Q: What surface of the target, a YdhG-like domain-containing protein, does this minibinder cover?

Target: MDKGGINNPEENKSASMQIDKIIKEERTWKGEILIKIRKVINETDPRIYEEVKWKKPSNPAGIPVWSYNGIICFGNILKNSVRLTFPKGVKVVDQDGLFNSRMDSKTVRAVDYFENDTIDEKKLTSVILQIIDMNEKNALKKK

Starting binder: QEEEDDPEEYEEKAVEVAAIEELLSKIRSMIRKLRKSGKGFRLIKILEELAKALEKRKAALDQ

The two are predicted to dock like this:
Amino acid sequence: MDKGGINNPEENKSASMQIDKIIKEERTWKGEILIKIRKVINETDPRIYEEVKWKKPSNPAGIPVWSYNGIICFGNILKNSVRLTFPKGVKVVDQDGLFNSRMDSKTVRAVDYFENDTIDEKKLTSVILQIIDMNEKNALKKK
Amino acid sequence: QEEEDDPEEYEEKAVEVAAIEELLSKIRSMIRKLRKSGKGFRLIKILEELAKALEKRKAALDQ
């Protein structure tokens, strides 16, 4: 059932509350995009959990991260976009063309969302499930 | 300028963590195979020390 050594449920609730605050404080179209992205991610697989990482003086709130047996993706509120970055993006078969950013990277891929963009749930879900499968296969090798 | 967030900084941390996780998976698989074979006790110890160092590096990157 529970895999033991998994993140403390109370820490996960704290991360989700921190992401709630980040979204609440972003009162523009970027906050709305982030809400939509977050919903699709969390609905993809109930095993996905939220984290907040990389807090620093220039960004004391930190960065929302979605994980399952390792990082799946993380979100940034940028000046002109909301960016969802996939650290393992180059390993994903992006048949339907989700990625539109970081295409020159040797490792990552990303989606920049702009004002009035809709979230293509099918494309996003497909990418997330591939990364979950990769992460799960890595975790099983530990056994 | 100096207060603006640079998303590529987070990319670098996340990419290194992912690479470490893949290495750890391979190291643990190698240790498992060696234990089943009953061989390579010294190699197992070296791999365990390497895994420990990689876990420490990963924790530092995850903050």

A: The binder's first helix crosses a hydrophobic patch formed by target W54, I63 and F74, flanked by lysines and arginines, and extends to the target's C-terminus. Its second helix ends beside target K53. All structures and changes in binding described here are computed, with no confirmation by measurement.

Q: Each trial alters the template, meaning the best design so far. The first is P7->E/R28->Y, in the first helix, where P7 rests on target L78 and R28 on target K142. What happens?

A: The pair is favored by the calculation and becomes the template. E7 keeps L78, hydrogen-bonds to target N76 and forms a salt bridge with target R83, while Y28 stays against K142. An acid plausibly suits this basic edge, though neither replacement is tested alone.

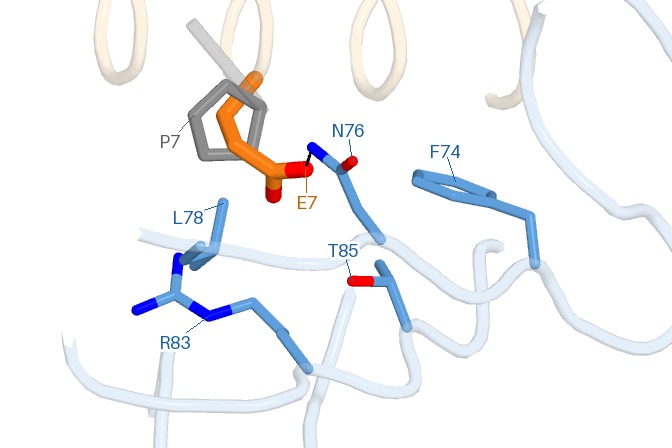
P7->E near target N76, L78 and R83, with the old side chain gray, the new one orange and target residues blue. These views use one predicted model apiece and draw its polar contacts as dashes; only those that persist from model to model count as bonds in the text.

Q: E3 touches target L78 and the K79 backbone, while E11 lies against target V108 and pairs with R102. What about E3->L/E11->D?

A: It scores far below the template. L3 only grazes target I77, and D11 keeps the salt bridge without the packing. Aspartate may be too short here, but the lost hydrogen bond at position 3 could also matter.

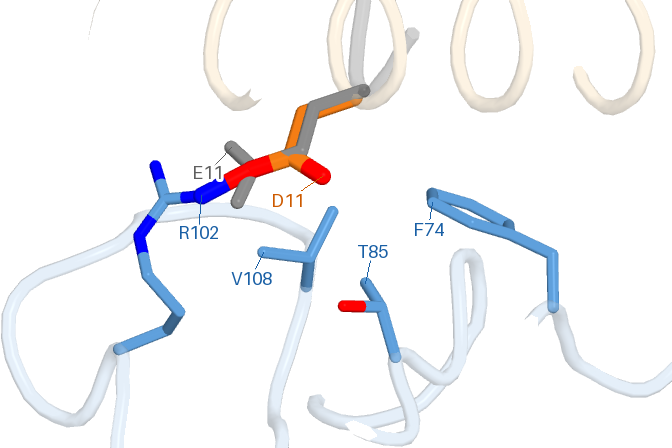
E11->D beside target R102 and V108.

Q: And E7->R/E21->D? E7 pairs with target R83, and E21's backbone hydrogen-bonds to target N138.

A: This is predicted to bind worse. D21 keeps that bond and gains a salt bridge to target K142, but R7 brings positive charge near target R83 and R102. Repulsion is the likely cost.

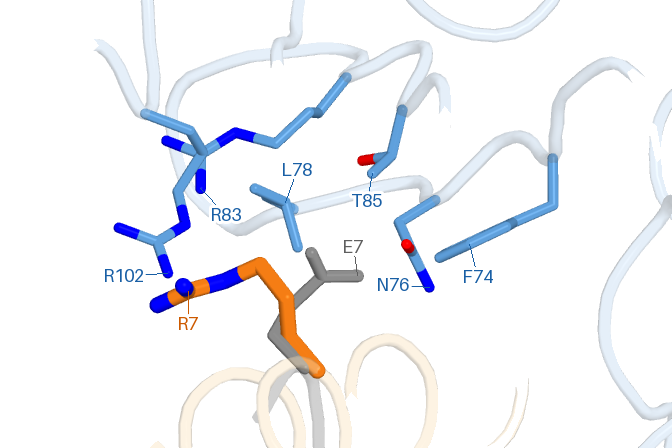
E7->R near target R83 and R102.

Q: Y10 covers the hydrophobic patch and target K56, and S25 hydrogen-bonds to target N138. How does Y10->H/S25->G fare?

A: It is predicted to stabilize the complex, and both replacements carry forward. H10 still covers the patch and adds a hydrogen bond to target N76, whereas G25 gives up serine's bonds. A smaller, polar ring may fit better, although the credit cannot be divided.

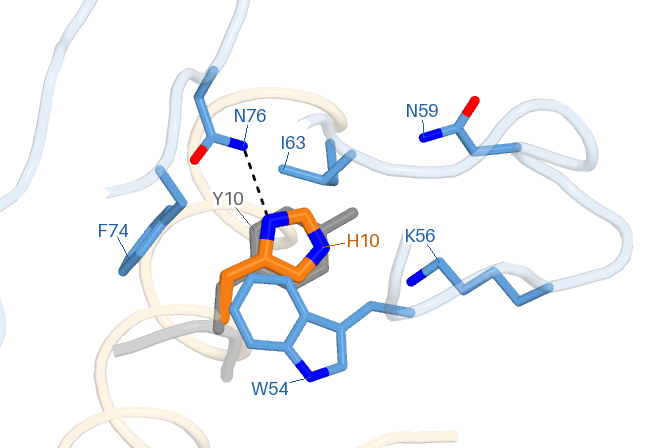
Y10->H among target W54, I63, F74 and N76.

Q: With H10 on that patch and bonded to target N76, what does H10->P do?

A: It is strongly disfavored. Proline touches the same hydrophobic residues but loses the hydrogen bond, and binder E7 and E11 lose some packing. Lacking a backbone NH, proline probably distorts the helix too.

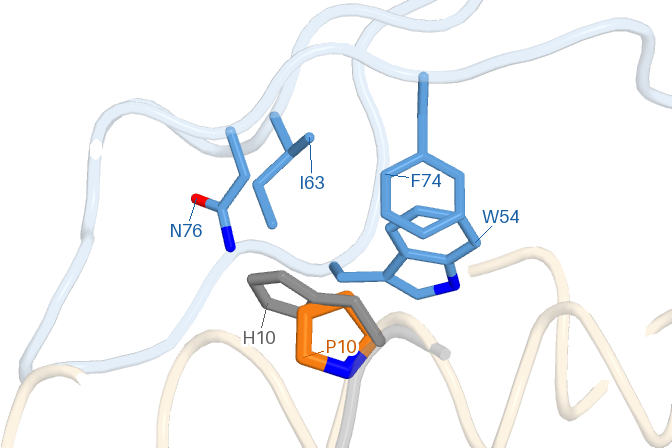
H10->P facing target W54, I63, F74 and N76.

Q: What about E4->D/H10->P, which also shortens a glutamate lying against target L78?

A: It scores far below the template. D4 has no lasting contact, and P10 again lacks the bond to target N76. Given its effect alone, proline could explain most of the loss.

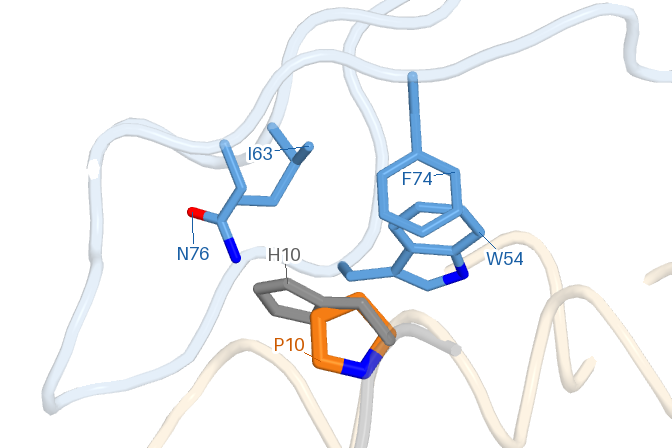
H10->P with target W54, I63, F74 and N76.

Q: H10->I/D62->N changes that histidine along with D62, which ends the second helix in a salt bridge to target K53. What is predicted?

A: The pair is computed to be unfavorable. I10 covers the patch without bonding to target N76, and N62 trades the salt bridge for a hydrogen bond. Hydrophobic contact alone may be insufficient at position 10, though the second replacement clouds this.

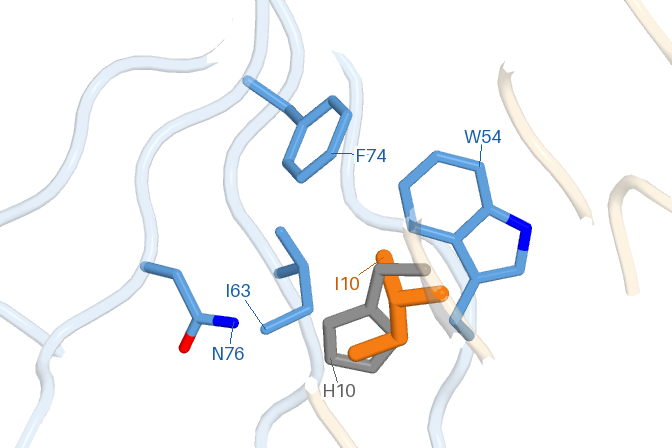
H10->I against target W54, I63, F74 and N76.

Q: And D62->L alone, replacing that same partner of target K53?

A: It is predicted to bind better and joins the template. L62 lies against target K53 and I71, and its backbone hydrogen-bonds to K53. This spot appears to prefer a nonpolar side chain, perhaps because an acid pays to shed water.

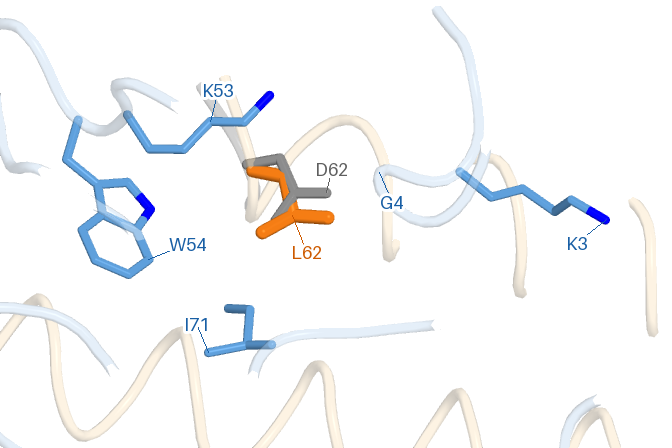
D62->L near target K53, W54 and I71.

Q: How about H10->N/E21->D? H10 spans the patch and bonds to target N76, while E21's backbone bonds to target N138.

A: It scores level with the template, which stays. N10 keeps target W54, loses I63 and F74, and hydrogen-bonds to K56 instead of N76. D21 retains the backbone bond. Asparagine's new polar contact may offset its lost packing.

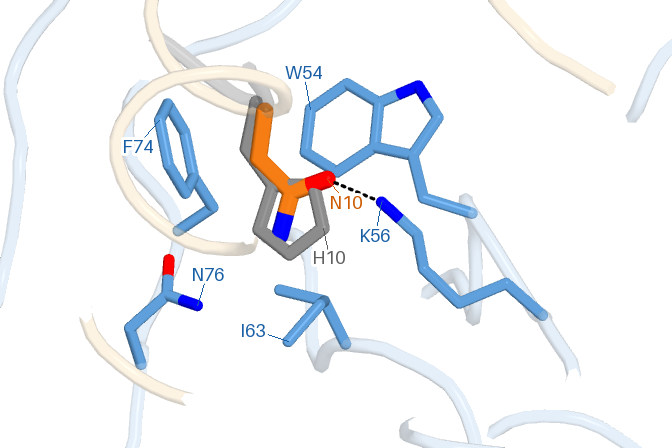
H10->N among target W54, K56, F74 and N76.

Q: E4 now hydrogen-bonds to the backbone of target K79, and E9 pairs with target K56. What follows from E4->H/E9->Y?

A: It is predicted to destabilize the complex. H4 finds no stable partner, and Y9 leans on K56 without a salt bridge. Removing acids beside these lysines probably costs attraction.

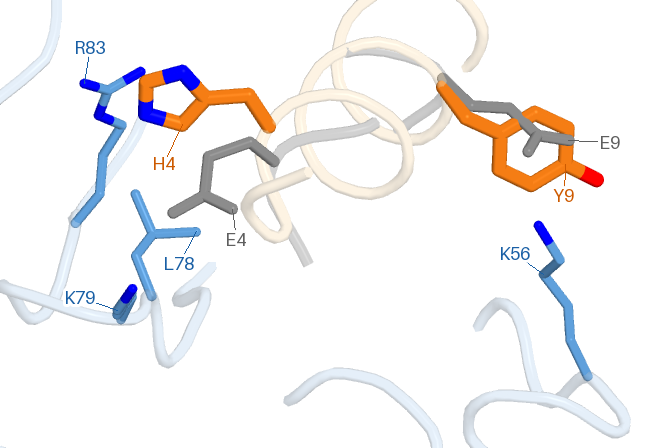
E4->H/E9->Y near target K56, L78 and K79.

Q: What of E3->K/L61->F, where E3 touches target L78 and L61's backbone bonds to target W54?

A: The calculation is essentially indifferent, so neither is kept. K3 merely brushes target I77 and L78, and F61 preserves the bond, as might be expected of a backbone contact.

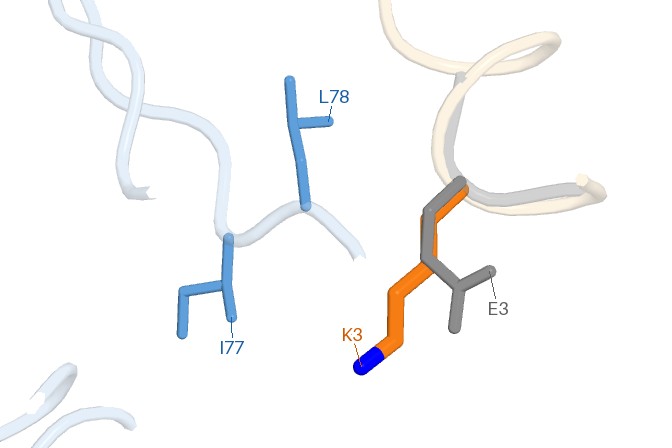
E3->K beside target I77 and L78.

Q: V15 sits on target T107, and L62 on target K53 and I71. How does V15->I/L62->F compare?

A: It scores about the same, and the template stands. I15 shifts to target V108, while F62 additionally reaches target W54 and V65. The contacts do not explain why this extra packing brings no gain.

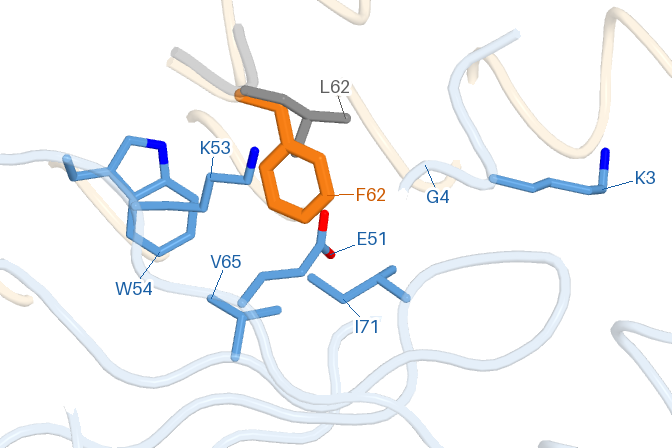
L62->F among target K53, W54, V65 and I71.

Q: And E4->Y, replacing the glutamate bonded to target K79's backbone?

A: It is computed to be neutral and is not adopted. Y4 rests on target L78 while binder E3 takes over the bond to K79, which may compensate.

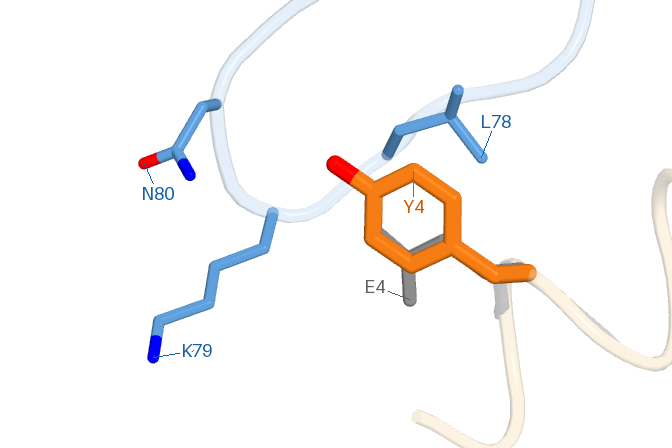
E4->Y near target L78, K79 and N80.

Q: What does L62->I do to the leucine lying against target K53 and I71?

A: Predicted binding hardly changes, and leucine stays. I62 keeps the backbone bond but loses the packing, suggesting that leucine's advantage over aspartate does not depend on reaching I71.

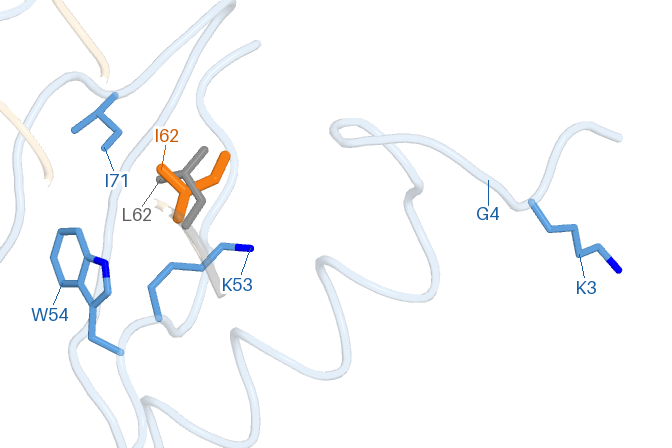
L62->I beside target K53, W54 and I71.

Q: E7 lies against target N76 and L78 and pairs with R83. What about E7->W?

A: It scores on a par with the template and is not carried forward. W7 rests against target L78 and R102. Its broad ring may make up for the lost salt bridge, so an acid seems optional here.

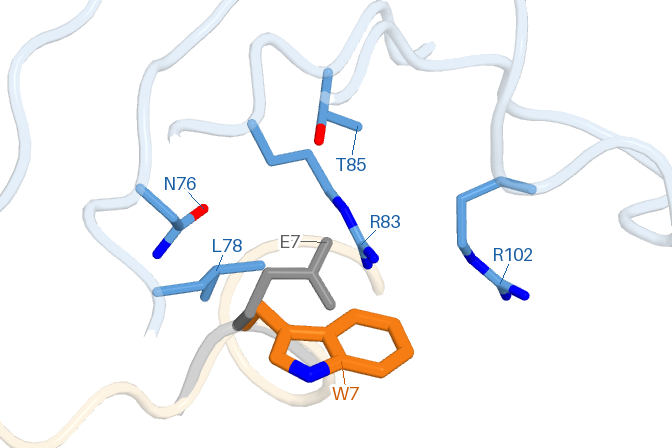
E7->W near target L78, R83 and R102.

Q: And E21->K/E55->I? E21's backbone bonds to target N138, and E55, in the second helix, pairs with target K142.

A: The calculation disfavors it. K21 keeps the backbone bond, touches target G70 and pairs with target D2, but I55 loses steady contact. The missing K142 salt bridge, or added positive charge near a basic surface, may outweigh those gains.

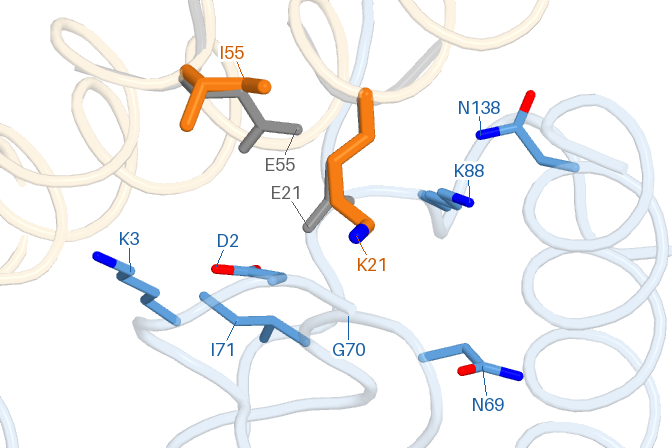
E21->K/E55->I with target D2, G70, K88 and N138.

Q: Which design is best overall?

A: The one carrying P7->E/Y10->H/S25->G/R28->Y/D62->L. It scores far above the start, and its interface is predicted with confidence.

Final binder: QEEEDDEEEHEEKAVEVAAIEELLGKIYSMIRKLRKSGKGFRLIKILEELAKALEKRKAALLQ

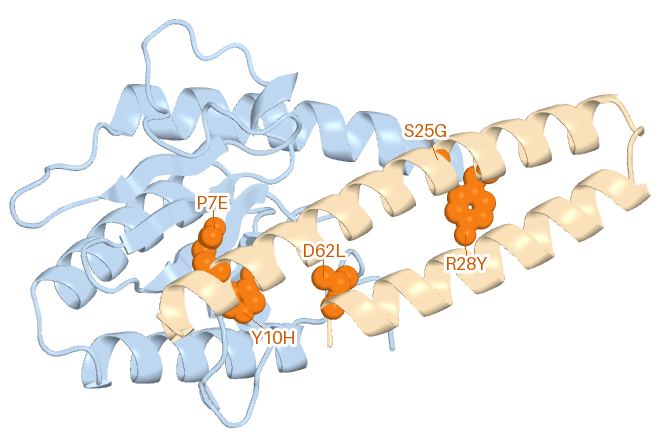
The final complex, with the target pale blue, the binder pale orange and side chains that differ from the start as orange spheres.

Q: What does this target want from a binder?

A: The predictions favor a compact, hydrogen-bonding residue at binder position 10, over target W54, I63 and F74. Histidine serves, and asparagine is comparable alongside D21. Around it, they favor acids facing basic target residues: E7 with R83, E9 with K56, E11 with R102 and, farther away, E55 with K142. That support comes from paired replacements, and tryptophan does equally well at 7. At 62 they favor a nonpolar side chain, with little preference for shape.

They argue most clearly against proline at 10. Less certainly, because other replacements came along, they discourage isoleucine at 10, arginine at 7, shortening E11 and removing the acids at 9 or 55.